# Swapping side chains on an antibody against an RNase III domain-containing protein

The starting design is an antibody Fv, a VH chain paired with a VL chain, modelled against a helix-and-loop patch of an RNase III domain-containing protein from Myxococcota. Every structure and binding effect here is computed, and none is measured.

Target, possibly one domain of the full protein: MIDLRQRSVRTLAWLGDVEFEREVRFRLARRGDFSTDRLDSMKSRIVRAEAQARLLERILPELRADELALVQRGRNAAPPAARRGKGRSTREYRAATGLEALIAGWCIDEVSGRARFDALLGPLLDEAITDALAADARRPRRG

Starting design: VH: QVQLVQSGAEVKKPGSSVKVSCKASGGSFSLYPMHWVRQAPGQGLEWIGRIDPKDGDTNYNQKFKGRATITADKSTSTAYMELSSLRSEDTAVYYCARNWGRYHDALGYWGQGTLVTVSS VL: QIQLTQSPSSLSASVGDRVTITCSASSSISFLYWYQQKPGKAPKAWIYYADFLASGVPSRFSGSGSGTDYTLTISSLQPEDFATYYCQQSDSTPLTFGGGTKVEIK

Structure prediction before any mutation:
């Protein structure tokens, strides 16, 4: 029997990256009928490492011991990113990898994982999407 | 913003008891465990125990089991630590500290400390 | 019970120096925290989960490690970093702290 939790945390983060983006894309698409370039712009504001790091920071106090252990495995396994602001960028990249590993863990947990995602990240994603929509509406586009 | 305010300094004789209070504000008292940590003059930090205010469940450092009693009053958002059979080596600053998160003991918020001096 | 050994117990360094403090656990742990304490003050949470900075902590601070060996690093020491730093584990009760590392500005 293959248990995906036995895979490396890098594989879990790789899975979580897609699952997180899927959640964001569907939530954006439900809000209105936008061109794909506008959808990509709004999505990018939410899925970039800096935004994921902020999401992780906001949910950290509510994580159970096993969820937090998975986040730490993801943060510890992430390679140093070759980005400007070496220490700060590395921390954000590591945090994003931790969040993605956590999301994968929830996806694998068919019993309670969806409920955990919805309780902890759901409201924060709705807030982030509302902010992205407001920012998009103020831009002079399609003119 | 979470704030923890402790009762004032105390001077006690050996063999007596002390009860220190810790009033919490700015957060949900019943959701997060409260810890007691002491620090003898010039020394490091020593964990005494914790209480989960939700159900009153306690866990004590074995060193203090039988002498330390930790309680909580949800109606006043106040935790208490009582230490009995005091000795001179119990002279320390006693801190309350609240968990940062619900499920793990990272001590995110600290009271100002209460000096307890035990002398004859 | 899990013992935490900090090294060094004290150090003196100049403003701008890179400072490294170590914390070694007697057995493998997953949950390691750092606290900063200034004289006459309560400790402050400084680093959660080995390397996540608490709110308001300057980016010159970093943490690293896993298993038994953990470090706190200050990349460019500043005058306000004069304090004692403690590590703490929460993998098992009793919760235990390291003996502390006193950082003095020379």

Numbering is sequential along each chain. Antibody residues carry a VH or VL label, and the rest belong to the target.

VH covers the target's loop from P61 to R64. VH W100 rests on L60 and P61, VH Y103 lies along the loop, and VH Y32 and VH R102 engage E62. VL takes the neighboring helical surface, where VL F31, VL Y49 and VL F52 gather around L60 and L68, and VL D51 pairs with R75. Each mutant is built on the running best, initially this design, and compared with it.

## VH Y103D

Q: What does aspartate do at VH 103, in CDR-H3?

A: It is predicted to weaken binding. The tyrosine lies against target E62, L63 and R64, while the mutant cannot be placed reliably. Aspartate offers less surface and brings a negative charge near E62, and either could be the cost.

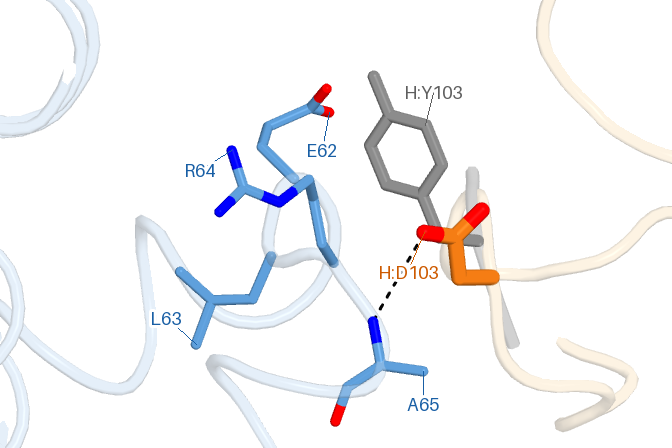
VH Y103D beside target E62, L63, R64 and A65, with the old side chain gray, the new one orange and the target residues blue. Each close-up shows one of several predicted models, with close polar atoms joined by dashes; only those that persist from model to model count as bonds in the text.

## VL D51Q/F52D

Q: How does CDR-L2 take glutamine at VL 51 and aspartate at VL 52?

A: Computed binding goes down sharply. The original aspartate forms a salt bridge with target R75, and the phenylalanine touches E57, L60 and R75. No dependable arrangement emerges afterward. Moving the acid probably sacrifices nonpolar packing and puts like charges together near E57, though the swaps cannot be judged separately.

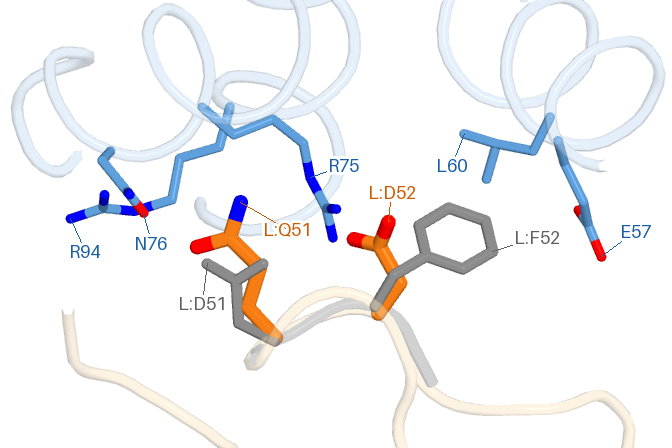
VL D51Q/F52D laid onto the earlier design's pose, near target E57, L60 and R75.

## VH W100L and VL Y49L

Q: What happens with leucine at both VH 100 and VL 49?

A: This mutant is a poorer predicted binder. The tryptophan covers target L60 and P61, and the tyrosine meets L60, L68 and Q72. Where the leucines sit is uncertain, but hydrophobicity alone seems insufficient at one or both positions.

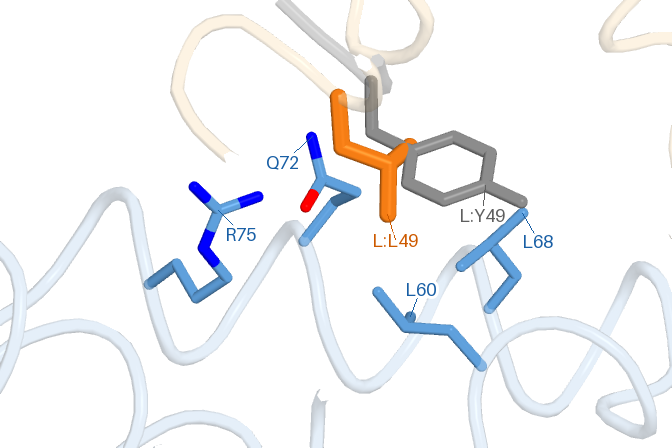
VL Y49L with target L60, L68, Q72 and R75.

## VH W100S and VL F31Y

Q: What about serine at VH 100 with tyrosine at VL 31, in CDR-L1?

A: The predicted effect is strongly negative. Serine removes the large ring over target L60 and P61, while tyrosine adds a hydroxyl to the ring against L68. Both make nonpolar contacts more polar, a plausible penalty, although the mutant's geometry is unresolved.

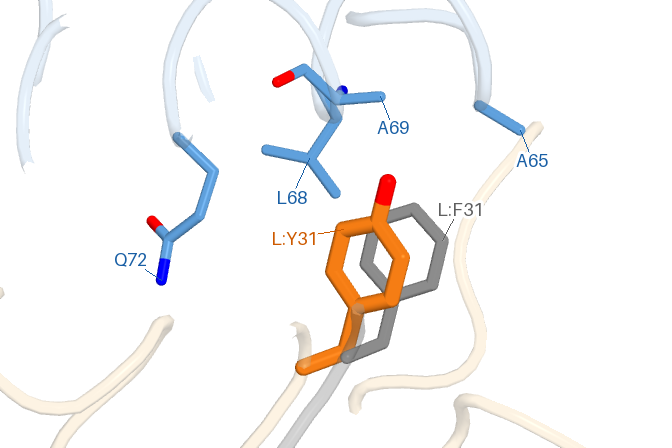
VL F31Y with target A65, L68, A69 and Q72.

## VH G101P

Q: How does proline fare at VH 101, within CDR-H3?

A: It is predicted to diminish binding greatly. The glycine only grazes target P61 and the proline has no trustworthy placement, so contacts do not explain this. Proline restricts the backbone and may distort the loop carrying VH W100, VH R102 and VH Y103.

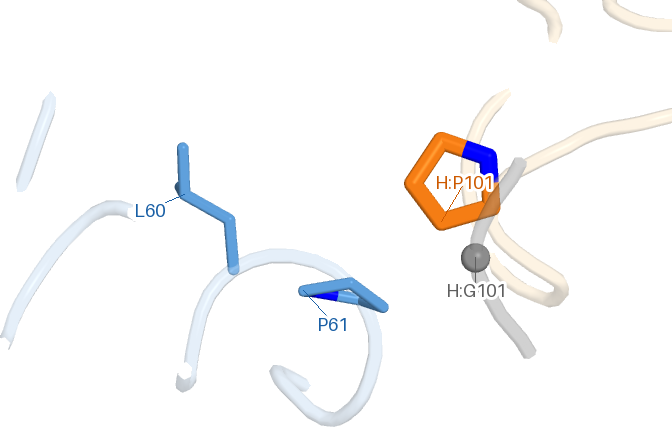
VH G101P beside target L60 and P61.

## VL Y49N

Q: What follows when VL 49, in CDR-L2, becomes asparagine?

A: Predicted binding is about unchanged, and the swap is not kept. Tyrosine presses against target L60, L68 and Q72, whereas asparagine just brushes L68, Q72 and R75. Elsewhere, VH H104 gains a hydrogen bond to the L63 backbone, which may offset the lost packing.

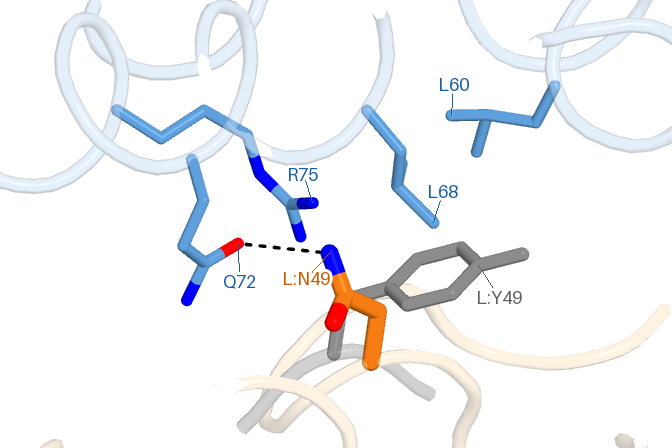
VL Y49N among target L60, L68, Q72 and R75.

## VL F52P

Q: What does proline do at VL 52?

A: Computed binding drops steeply. The phenylalanine spans target E57, L60 and R75, and the mutant finds no clear seat. Proline's compact ring probably cannot cover that surface, and it may also bend CDR-L2.

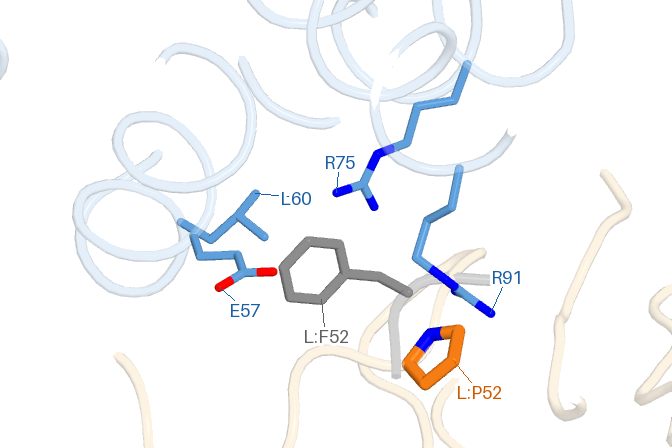
VL F52P with target E57, L60, R75 and R91.

## VL F52Q

Q: And glutamine at VL 52?

A: The mutant is a much poorer predicted binder. Glutamine could in principle hydrogen-bond to target E57 or R75, but no reliable structure shows this. Since it lacks proline's backbone constraint, the likely common problem is losing the aromatic face against L60 and R75.

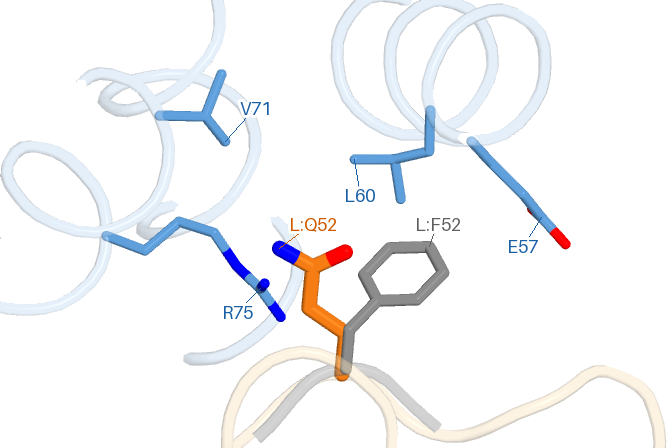
VL F52Q laid onto the earlier design's pose, with target E57, L60, V71 and R75.

## VH Y32N and VL F31D

Q: How do asparagine at VH 32, in CDR-H1, and aspartate at VL 31 fare together?

A: They are predicted to weaken binding severely. The tyrosine hydrogen-bonds to target E62, and the phenylalanine leans on L68. The new contacts are uncertain, but asparagine may fall short of E62, and a charged aspartate is an unlikely partner for leucine.

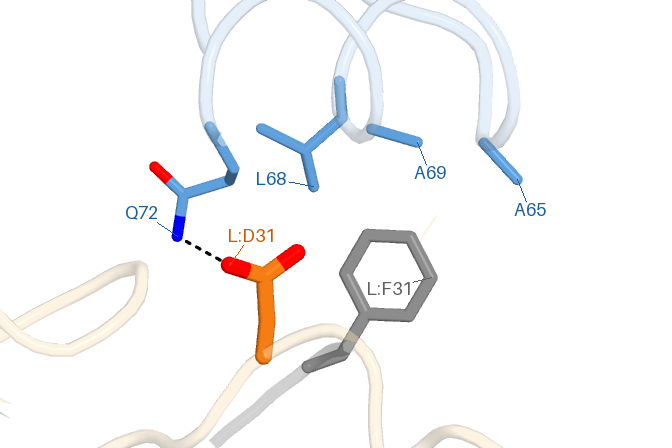
VL F31D near target A65, L68, A69 and Q72.

## VH W100V/Y103K

Q: What if CDR-H3 carries valine at VH 100 and lysine at VH 103?

A: The predicted effect is large and negative. The original rings together cover the target from L60 to R64, and their replacements cannot be located with confidence. Lysine might attract E62, but any such benefit appears outweighed, perhaps by the lost aromatic surface.

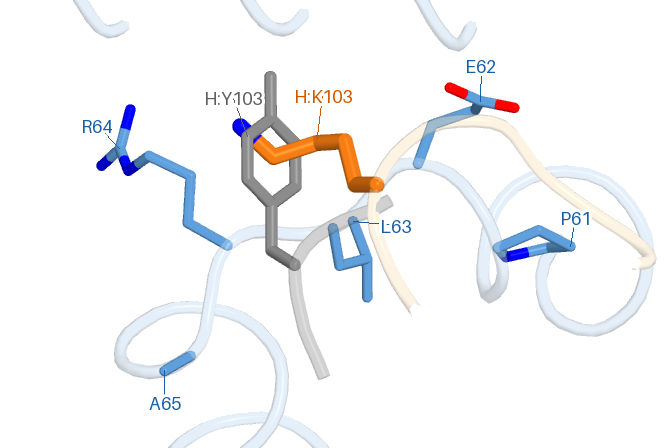
VH Y103K along target P61, E62, L63, R64 and A65.

## VL F52W

Q: What does tryptophan do at VL 52?

A: It is predicted to strengthen binding, and this mutant becomes the running best. The larger ring keeps phenylalanine's contacts with target E57, L60 and R75 and also reaches L56. Elsewhere, VL D51 gains a hydrogen bond to Q72, while VH H104 leaves L68. Alongside the proline and glutamine results, this suggests that the site rewards a broad aromatic face.

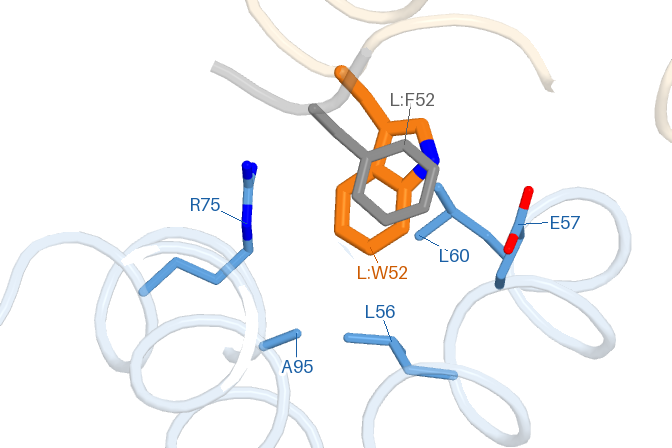
VL F52W with target L56, E57, L60, R75 and A95.

## VL D51S/T93L

Q: What comes of serine at VL 51 with leucine at VL 93, in CDR-L3?

A: Computed binding goes up, and both swaps join the running best. Aspartate's salt bridge to target R75 and hydrogen bond to Q72 give way to hydrogen bonding between the serine and R75, partly through backbone. VL W52 trades E57 for V71, and backbone hydrogen bonds appear from VL Y49 to Q72 and from VL S59 to R91.

The salt bridge therefore looks dispensable, and a smaller residue may let CDR-L2 settle differently. VL 93 has no steady contact before or after, but an indirect contribution remains possible.

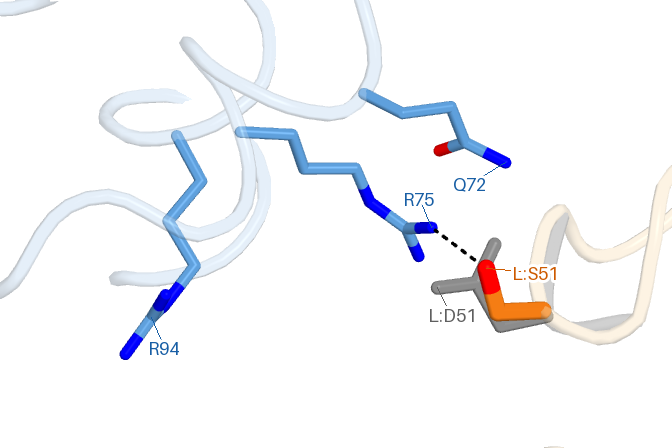
VL D51S beside target Q72, R75 and R94.

## VH W100M and VL F31Y

Q: How does the running best respond to methionine at VH 100 and tyrosine at VL 31?

A: It becomes a far poorer predicted binder. The original rings sit on target L60 and P61 and on L68, respectively, and the mutant has no well-defined fit. Flexible methionine may be a poor substitute for flat tryptophan, or the added hydroxyl may be unwelcome beside L68.

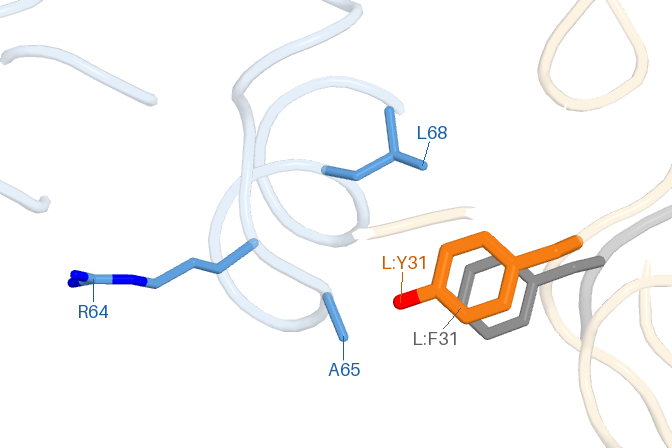
VL F31Y with target R64, A65 and L68.

## VL Y49R/S51G

Q: What about arginine at VL 49 and glycine at VL 51?

A: The pair is predicted to diminish binding substantially. The tyrosine contacts target L60, L68 and Q72, and the serine bonds to R75. The new arrangement is unclear. Arginine brings positive charge near the leucines and R75, while glycine may loosen the loop.

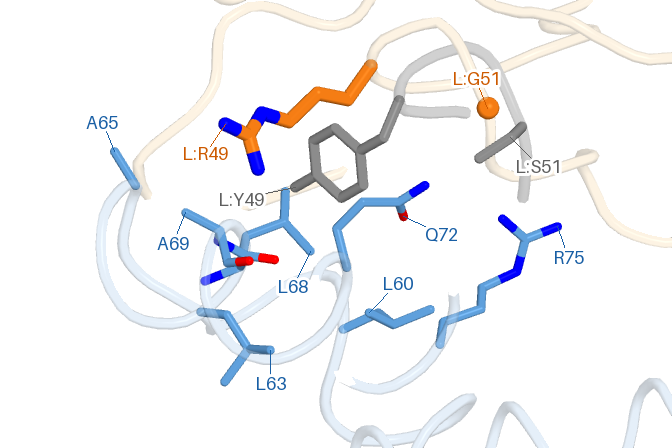
VL Y49R/S51G with target residues including L60, L68, Q72 and R75.

## VH L31N and VL S51V

Q: What happens with asparagine at VH 31, in CDR-H1, and valine at VL 51?

A: They are predicted to boost binding, and both are carried forward. Valine packs against target R75 where serine hydrogen-bonded, plausibly using the arginine's hydrocarbon stretch. VL F31 also reaches A65, and VL Y49 gains a hydrogen bond to the L60 backbone. VH 31 makes no lasting contact in either form, yet the swaps come together, so neither earns sole credit.

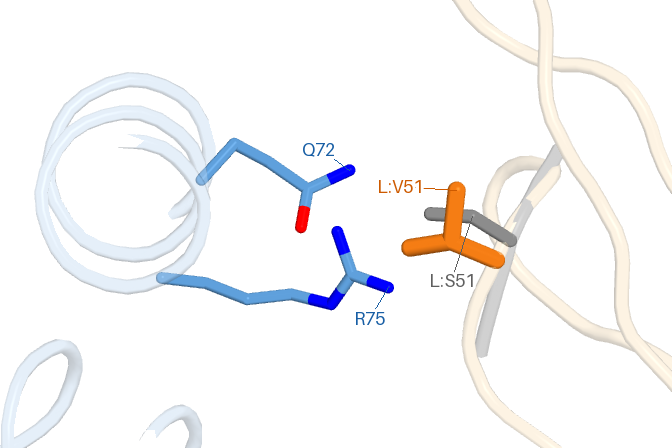
VL S51V next to target Q72 and R75.

## VL Y49I

Q: How does isoleucine fare at VL 49?

A: Computed binding goes down a long way. Isoleucine retains the contact with target L68 and the backbone hydrogen bond to Q72, but loses tyrosine's packing and hydrogen bond at L60. VH H104 also slips off A65.

Asparagine is tolerated here in the starting design, so a ring is not always required. The tyrosine may matter more once it bonds to L60, or isoleucine's branching near the backbone may fit badly.

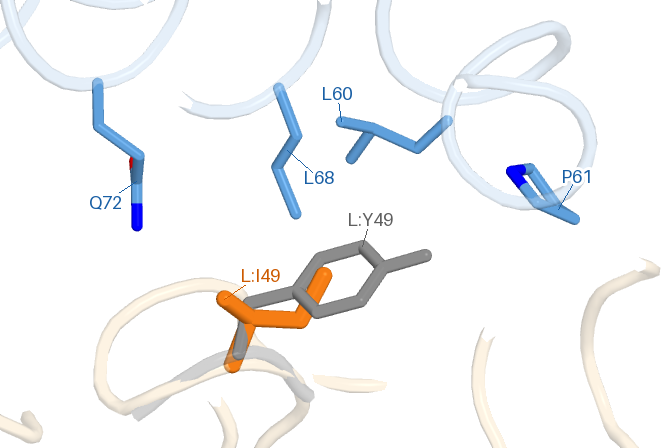
VL Y49I with target L60, P61, L68 and Q72.

## VH Y103D and VL F31Y

Q: What results from aspartate at VH 103 plus tyrosine at VL 31?

A: The predicted effect is heavily negative. Aspartate loses the old ring's contact with target E62 and only skims L63 and R64. VL Y31 keeps L68 but gives up A65, and VH R102 loses its backbone-to-backbone hydrogen bond with P61. A looser hold on the target loop fits the result for VH Y103D alone, though the VL swap may add to it.

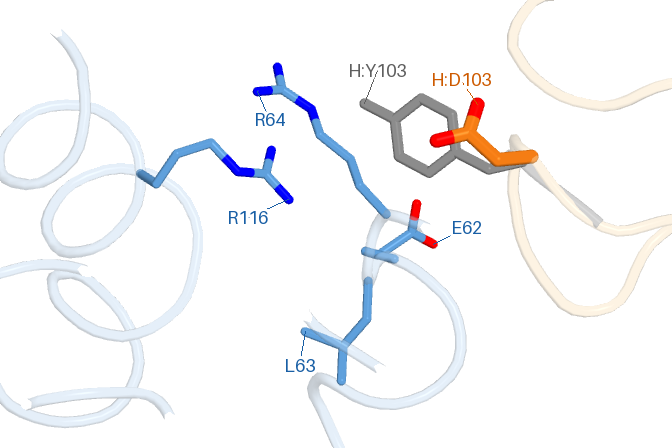
VH Y103D with target E62, L63, R64 and R116.

## VH L31N and VL D51V/F52W/T93L together

The best design of the series carries these swaps and is a far better predicted binder than the start, with a confidently modelled interface.

Final design: VH: QVQLVQSGAEVKKPGSSVKVSCKASGGSFSNYPMHWVRQAPGQGLEWIGRIDPKDGDTNYNQKFKGRATITADKSTSTAYMELSSLRSEDTAVYYCARNWGRYHDALGYWGQGTLVTVSS VL: QIQLTQSPSSLSASVGDRVTITCSASSSISFLYWYQQKPGKAPKAWIYYAVWLASGVPSRFSGSGSGTDYTLTISSLQPEDFATYYCQQSDSLPLTFGGGTKVEIK

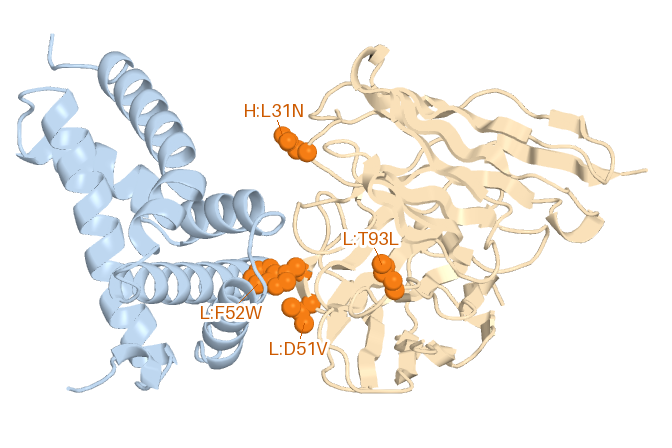
The whole final complex, with the target pale blue, the binder pale orange and the side chains that differ from the start as orange spheres.

## What this target wants from a binder

On the helical surface, the predictions favor broad aromatic packing. The clearest case is VL W52, which ends up against target L56, L60, V71, R75 and A95 and hydrogen-bonds to Q72. Tyrosine at VL 49 bridges L60 and L68, and phenylalanine at VL 31 covers A65 and L68. Beside R75, a small neutral serine or valine appears to suit VL 51, although each is tested only with another swap.

Along the target loop, they favor keeping VH W100 and VH Y103 aromatic, with glycine at VH 101. The tryptophan's case rests on paired swaps. Polar contacts, untested by any swap, complete the modelled interface: VH Y32 and VH R102 with E62, VH H104 with the L63 backbone, and the VL framework with R91.

The predictions argue against proline at VH 101 or VL 52, glutamine at VL 52, aspartate at VH 103 and isoleucine at VL 49. Every mutant that alters VL F31 also loses predicted binding, always alongside another swap, so keeping that ring is the cautious choice.